The target is an XRE family transcriptional regulator from an unclassified Chryseobacterium, possibly a single domain of the protein.

Target sequence: MIKFKLLEARKRRKYTQEYMAAALYMDISNYSRRENGQIKINRKEWQRLAEVLTIPLEQIYESDDEGFLKDQTMDNHTFGNNSSQNISELQKSIEKLVLEMDKLKEEIHHLKSRNRY

Starting minibinder sequence: SEEARAIRRIRRRARRIIREILEVANKAKTRRLRRKILEFFLKLAEEIFKDITNPALRRIYRWMRKVLRIALKKPKVDVDEVINLN

Predicted complex (target, then binder):
């Protein structure tokens, strides 16, 4: 499953996936698959991500949903191919939306700052 | 006024963002993924507006929350219909 908390924390820092990948000593493709839930993030990687982002681990950690893995065994032939590409496209769309939400936040903050005069 | 112009820009941006969130959520292949997308952005909107007291900005947030909550109750929504709710 897409790691929404990790994606948000990265975007708040204005870090690229390339920067995060370098911090974990992996290529950008392998990092991107971890962020979109196609590859499991292990405990050492979670700890390193929290350090790079300067944020408590619990604010980014998301489990891979052990119940989902059980259901996936029953319905795996469709998810194997289409899920991988669809999740990548959704992750890109979600990343864009997080940036747009950040711009919305900045406009609101800028307006609030001016009211002091 | 400059405040009125800023609020109009914020409203337009919020409407554009909500439309795109609904379109992305409608592309999710499972109800679980759809729910996580909508809940994520609902929480993010709440955080952005949590300390805002300006009445016009509060109205924008209430509209965003209302639309996202409607989308959460359905497996798919007509984006054009929902975005035009008051």
């Amino acid at each position: 499953m897409i790691k929404f908390k990790l994606l948000e924390a990265r975007k708040r820092r204005k870090y690229t996936q390339e920067y995060m990948a370098a911090a974990l000593y992996m290529d950008i493709s392998n990092y991107s698959r971890r962020e979109n839930g196609q590859i499991k993030i292990n405990r050492k990687e979670w700890q390193r991500l929290a350090e790079v982002l300067t944020i408590p681990l619990e604010q980014i950690y998301e489990s891979d949903d052990e119940g989902f893995l059980k259901d996936q065994t029953m319905d795996n032939h469709t998810f194997g191919n289409n899920s991988s590409q669809n999740i990548s496209e959704l992750q890109k769309s979600i990343e864009k939306l997080v940036l747009e939400m950040d711009k919305l936040k900045e406009e609101i903050h800028h307006l609030k700052s001016r009211n002091r005069y | 006024s400059e405040e009125a112009r800023a609020i109009r820009r914020i409203r337009r941006r919020a409407r554009r963002i909500i439309r795109e969130i609904l379109e992305v959520a409608n592309k999710a292949k499972t109800r679980r993924l759809r729910r996580k997308i909508l809940e994520f952005f609902l929480k993010l909107a709440e955080e952005i507006f949590k300390d805002i007291t300006n009445p016009a900005l509060r109205r924008i947030y209430r509209w965003m929350r209302k639309v996202l909550r409607i989308a959460l109750k359905k497996p798919k929504v007509d984006v054009d219909e929902v975005i035009n709710l008051n």

All structures and effects on binding described here come from computation, and none is measured by experiment.

## Mutant 1: E3N, R13K, V24A

With E3N, R13K and V24A in the binder's first helix, computed binding stays about level with the starting design. N3 exchanges contact with target L111 for a hydrogen bond to N115. K13 keeps the salt bridge to target E107 but loses the one to E100, while A24 scarcely reaches target L97. New salt bridges from binder R9 and R16 may offset these losses. The starting design remains the running best.

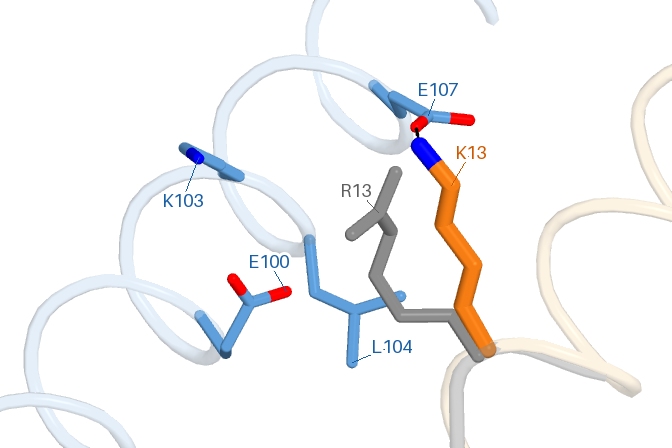
Binder R13K near target E100, K103, L104 and E107, with the old side chain gray, the new one orange and target residues blue. Throughout, dashed lines are the polar contacts of just the one model drawn; only those that persist from model to model count as bonds in the text.

## Mutant 2: L57F

L57F, in the third helix, makes no real difference to computed binding and is not kept. The leucine rests against target L111, and the larger phenylalanine also reaches I108. Either hydrophobic side chain appears to suit this patch.

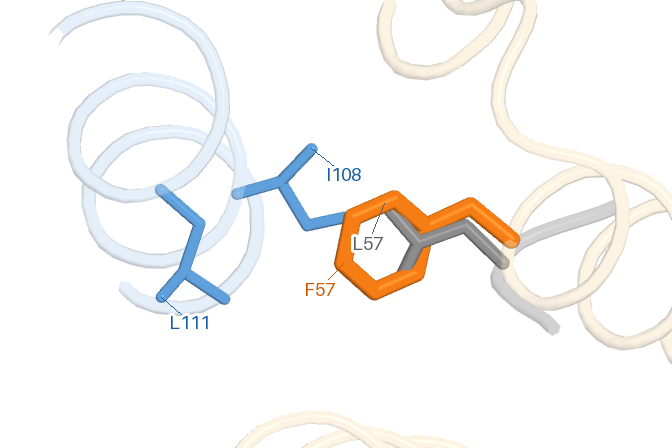
Binder L57F beside target I108 and L111.

## Mutant 3: F41W, E47K

When F41W and E47K enter the second helix, computed binding goes down sharply. Binder F41 lies against the hydrophobic target residues I94, L97, V98 and M101. Tryptophan loses I94, and binder V24 and K29 also lose contacts, suggesting that the larger ring disturbs the fit. K47 removes a like-charge pairing with target E8 but finds no stable partner. Either replacement could contribute, and both are discarded.

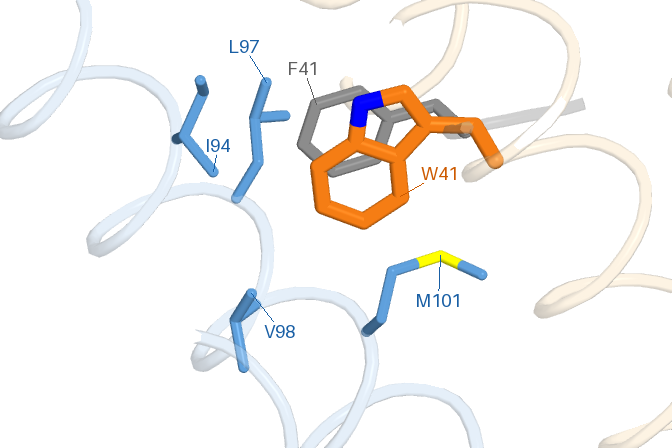
Binder F41W among target I94, L97, V98 and M101.

## Mutant 4: E47D, I48V, I52V

E47D, I48V and I52V together leave computed binding essentially unchanged. At the end of the second helix, D47 forms a salt bridge with target K105, where glutamate sat near the similarly charged E8. V48 retains target K105 but loses M101, and V52, in the following loop, only grazes target I108 and K112. Better charge pairing may balance thinner packing. The starting design stays in place.

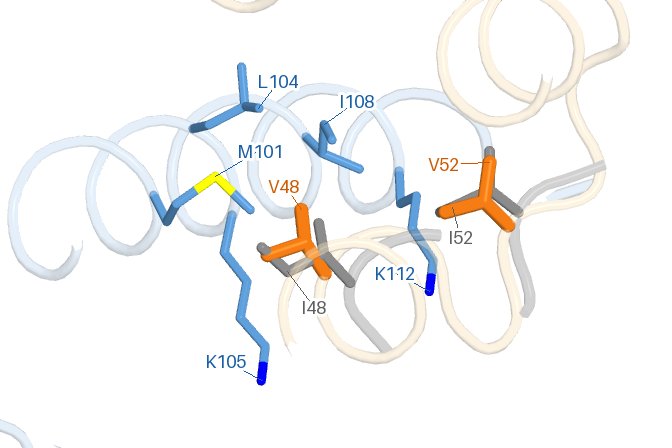
Binder I48V and I52V with target M101, L104, K105, I108 and K112.

## Mutant 5: E2L, F49Q

Computed binding goes down with E2L and F49Q, and neither is retained. Leucine near the binder's amino terminus cannot reproduce the salt bridge from E2 to target R114. In the second helix, polar Q49 gives up the hydrophobic contact that phenylalanine makes with target I108. Both losses are plausible causes, and this mutant cannot separate them.

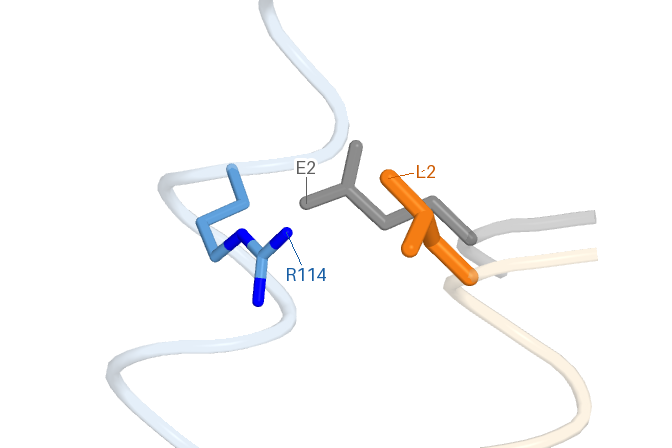
Binder E2L next to target R114.

## Mutant 6: K36R, E47D

With K36R and E47D, computed binding goes up, and this mutant becomes the running best. R36 preserves the lysine's contacts with target M1 and F4 and adds a salt bridge to E62, plausibly through its longer reach. D47 has no persistent partner here, but the shorter acid avoids the close approach to target E8. The gain belongs to the pair, since neither replacement is tested alone.

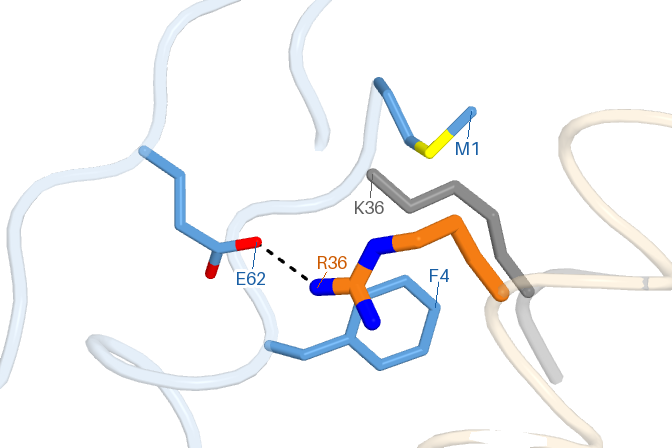
Binder K36R with target M1, F4 and E62.

## Mutant 7: K29Q, A45R, D51N

Adding K29Q, A45R and D51N to the running best leaves computed binding about where it is. In the loop before the second helix, Q29 touches target S83 as well as the N86 that lysine meets. Binder position 45 only brushes target M101 with either side chain, and N51 turns a marginal contact with target K112 into a backbone hydrogen bond. These modest additions are not carried forward.

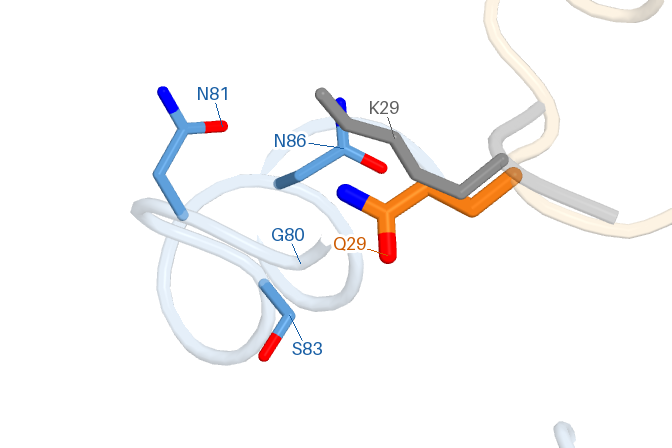
Binder K29Q near target G80, N81, S83 and N86.

## Mutant 8: E3K, R31Q

Computed binding hardly moves with E3K and R31Q, so the running best stands. K3 has a more tenuous contact with target L111 than glutamate does, and Q31 loses the arginine's faint contact with target M74. Tolerance of a charge reversal and a charge removal suggests that both positions are peripheral.

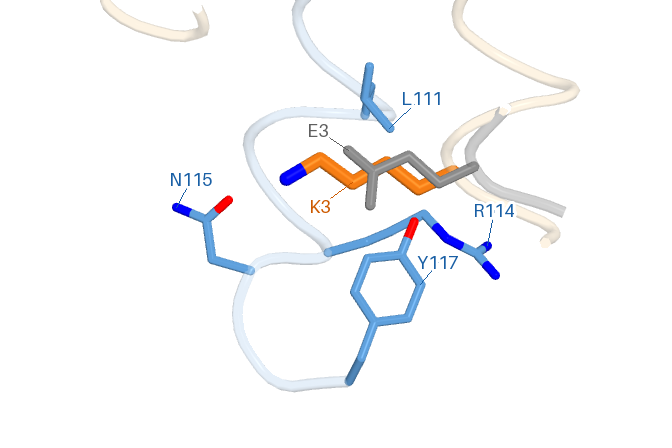
Binder E3K near target L111, R114, N115 and Y117.

## Mutant 9: R9K

R9K has no appreciable effect on computed binding and is set aside. Both side chains extend from the first helix to make only slight contact with target E107. The replacement preserves the positive charge, which probably explains the similar result.

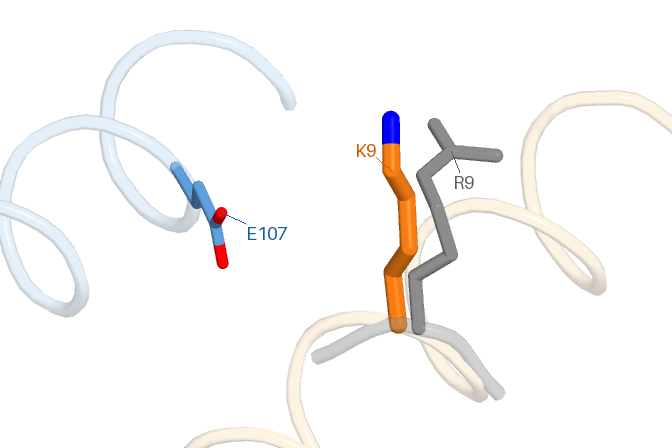
Binder R9K opposite target E107.

## Mutant 10: E3D

Under E3D, computed binding holds steady. Aspartate maintains the contact with target L111 and adds a salt bridge to R114. An ion pair at the end of a helix may be too exposed to water to contribute much, consistent with the tolerance of asparagine and lysine here. The running best keeps E3.

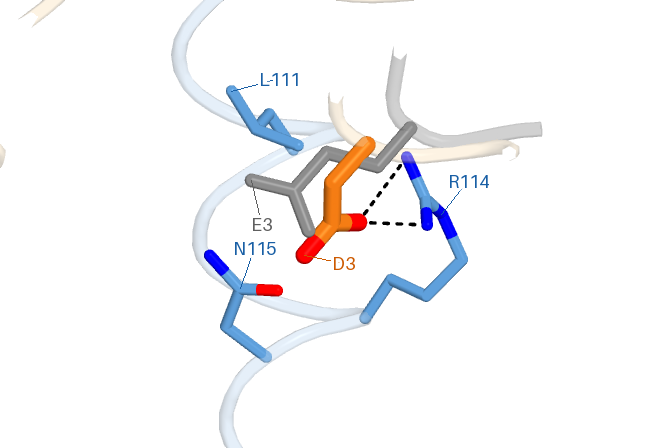
Binder E3D with target L111, R114 and N115.

## Mutant 11: K29R, R36E, F40L

K29R, R36E and F40L together produce little change in computed binding and are not adopted. R29 shifts from target N86 to a hydrogen bond with S83. E36 loses target M1 and the salt bridge to E62, while L40 loses target E8 and V98, although both still touch F4. New salt bridges from binder R9 and R16 may compensate. The bridge to target E62 therefore seems dispensable, at least in this combination.

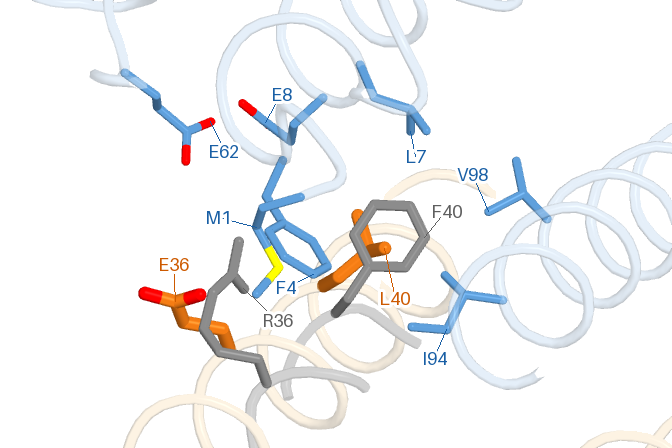
Binder F40L and R36E with target M1, F4, L7, E8, E62, I94 and V98.

## Mutant 12: I48V

I48V alone leaves computed binding much the same. Valine remains against target K105 and touches L104 in place of M101. The site appears to accept either branched hydrophobic residue, and the running best retains isoleucine for now.

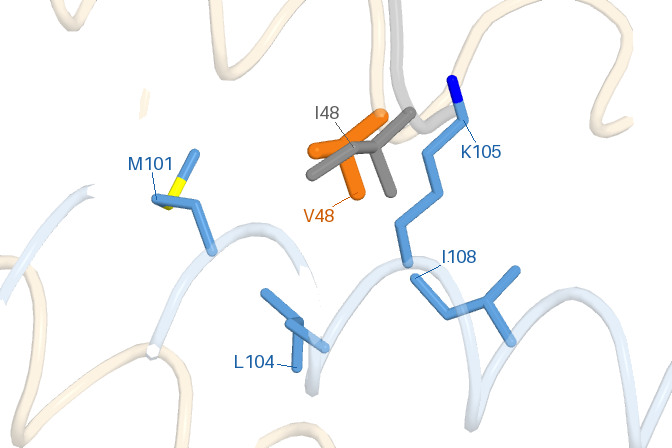
Binder I48V among target M101, L104, K105 and I108.

## Mutant 13: K43L, L44I, I48V

Computed binding goes up with K43L, L44I and I48V, making this the new running best. Binder K43 has no lasting contact, whereas leucine lies against target E8, K11 and R12. I44 keeps target M101 and adds K11, and V48 preserves the contacts with target M101 and K105.

Charged side chains have nonpolar stems that a leucine can cover, and removing a lysine may also ease the approach to target K11 and R12. Because I48V alone is neutral, the gain probably involves positions 43 and 44, though their shares are unresolved.

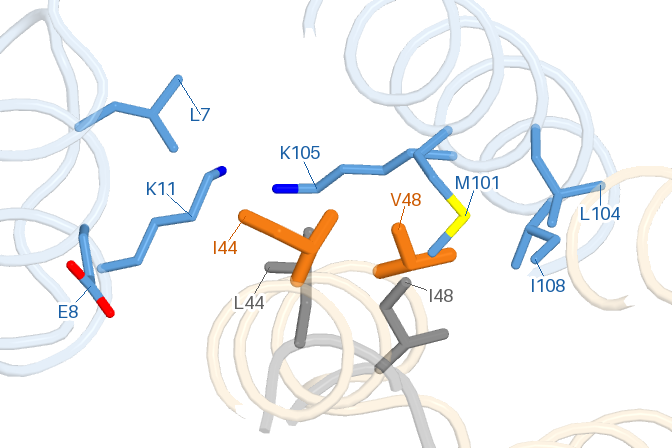
Binder I48V and L44I with target L7, E8, K11, M101, L104, K105 and I108.

## Mutant 14: E20Y, I44W, E46W

With E20Y, I44W and E46W, computed binding goes down steeply, and the mutant is dropped. In the running best, E20 touches target L97, I44 meets target K11 and M101, and E46 forms a salt bridge with target K14. The mutant cannot be placed reliably on the target, so its contacts are unknown. Crowding by the aromatic rings and loss of the acid at position 46 are possible explanations.

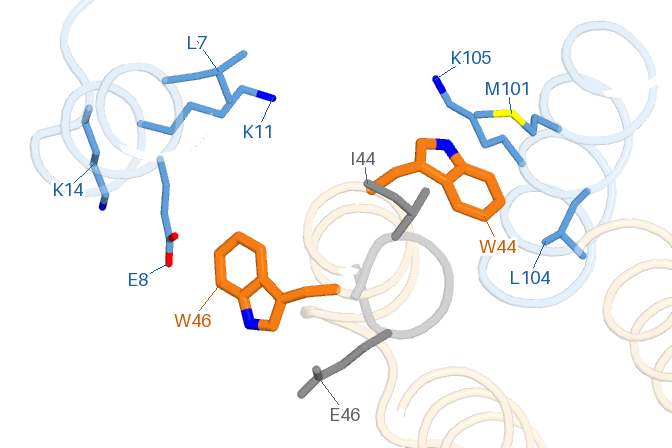
Binder I44W and E46W with target L7, E8, K11, K14, M101, L104 and K105.

## Mutant 15: K27R

Computed binding is nearly unaffected by K27R, at the end of the first helix. Lysine only skims target L90, whereas arginine rests against it, forms a salt bridge with target E89 and hydrogen-bonds to S93. The richer contacts do not explain the flat result, and the running best keeps lysine.

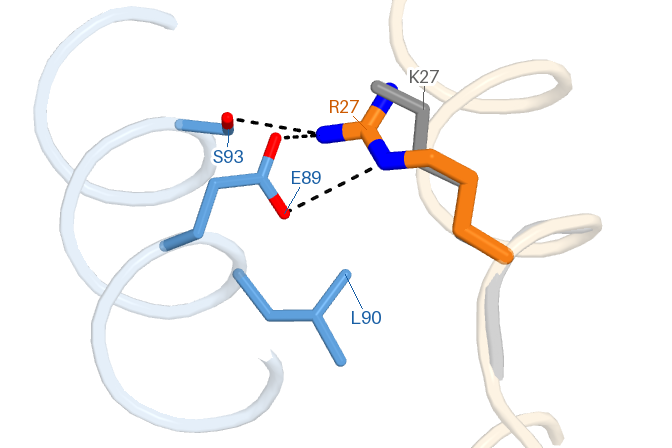
Binder K27R beside target E89, L90 and S93.

## Mutant 16: I10V, L33F

I10V and L33F make computed binding go down, and both are left behind. V10 touches the same target residues as isoleucine: L104, E107 and I108. Early in the second helix, L33 now sits against target L69, I87 and L90, but F33 meets F68 and Q72 instead. Binder R32 and R36 also lose target Q72, and binder I37 loses L69. This rearrangement suggests that the ring fits poorly, although a cost from the smaller V10 cannot be excluded.

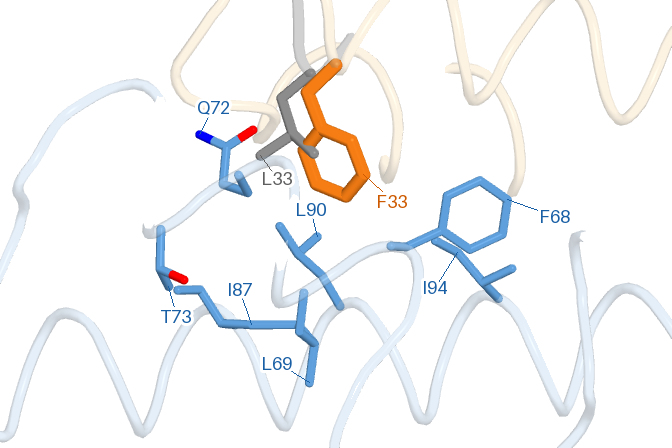
Binder L33F with target F68, L69, Q72, T73, I87, L90 and I94.

## Mutant 17: L33V

With L33V alone, computed binding goes up, and the replacement joins the running best. Valine retains target L69, gives up I87 and L90, and gains Q72, while binder R36 also comes against target L69. A compact side chain may let this stretch of the target settle closer to the second helix, which would also fit the result with phenylalanine.

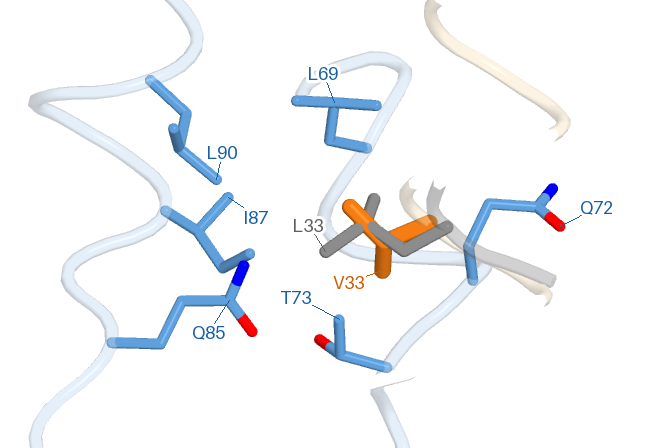
Binder L33V with target L69, Q72, T73, Q85, I87 and L90.

## The resulting design

The overall best is mutant 17, which carries L33V, K36R, K43L, L44I, E47D and I48V, all in the second helix. Its computed binding is far above that of the starting design, and its interface is predicted with confidence.

Final sequence: SEEARAIRRIRRRARRIIREILEVANKAKTRRVRRRILEFFLLIAEDVFKDITNPALRRIYRWMRKVLRIALKKPKVDVDEVINLN

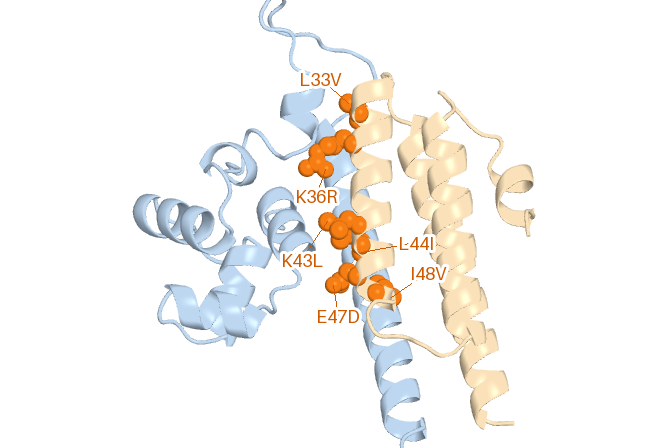
The final complex, with the target pale blue, the binder pale orange and side chains that differ from the start shown as orange spheres.

## What the target wants from a binder

The predictions favor hydrophobic cover along the target helix from I94 to L111, supplied by binder I10, I17, I21, I37, F41, I44, V48 and F49. Binder F40 spans target F4, L7, F68, I94 and V98, although leucine is tolerated there in one combination. Compact valine is preferred at binder position 33, facing target L69 and Q72, and the aliphatic pair L43 and I44 suits the surface around target K11.

Complementary charges border this core. In the final model, binder E2 pairs with target R114, binder R9 and R13 with target E107, binder R36 with target E8, and binder D47 with target K11 and K105. Extra polar contacts from binder positions 3, 27 and 29 bring no clear predicted benefit.

The predictions disfavor combinations that put larger aromatic residues at binder positions 33, 41 or 44, or that remove the acid at position 2 together with the hydrophobic ring at 49. Each of these warnings rests on several simultaneous replacements, so none establishes the cost of a single residue.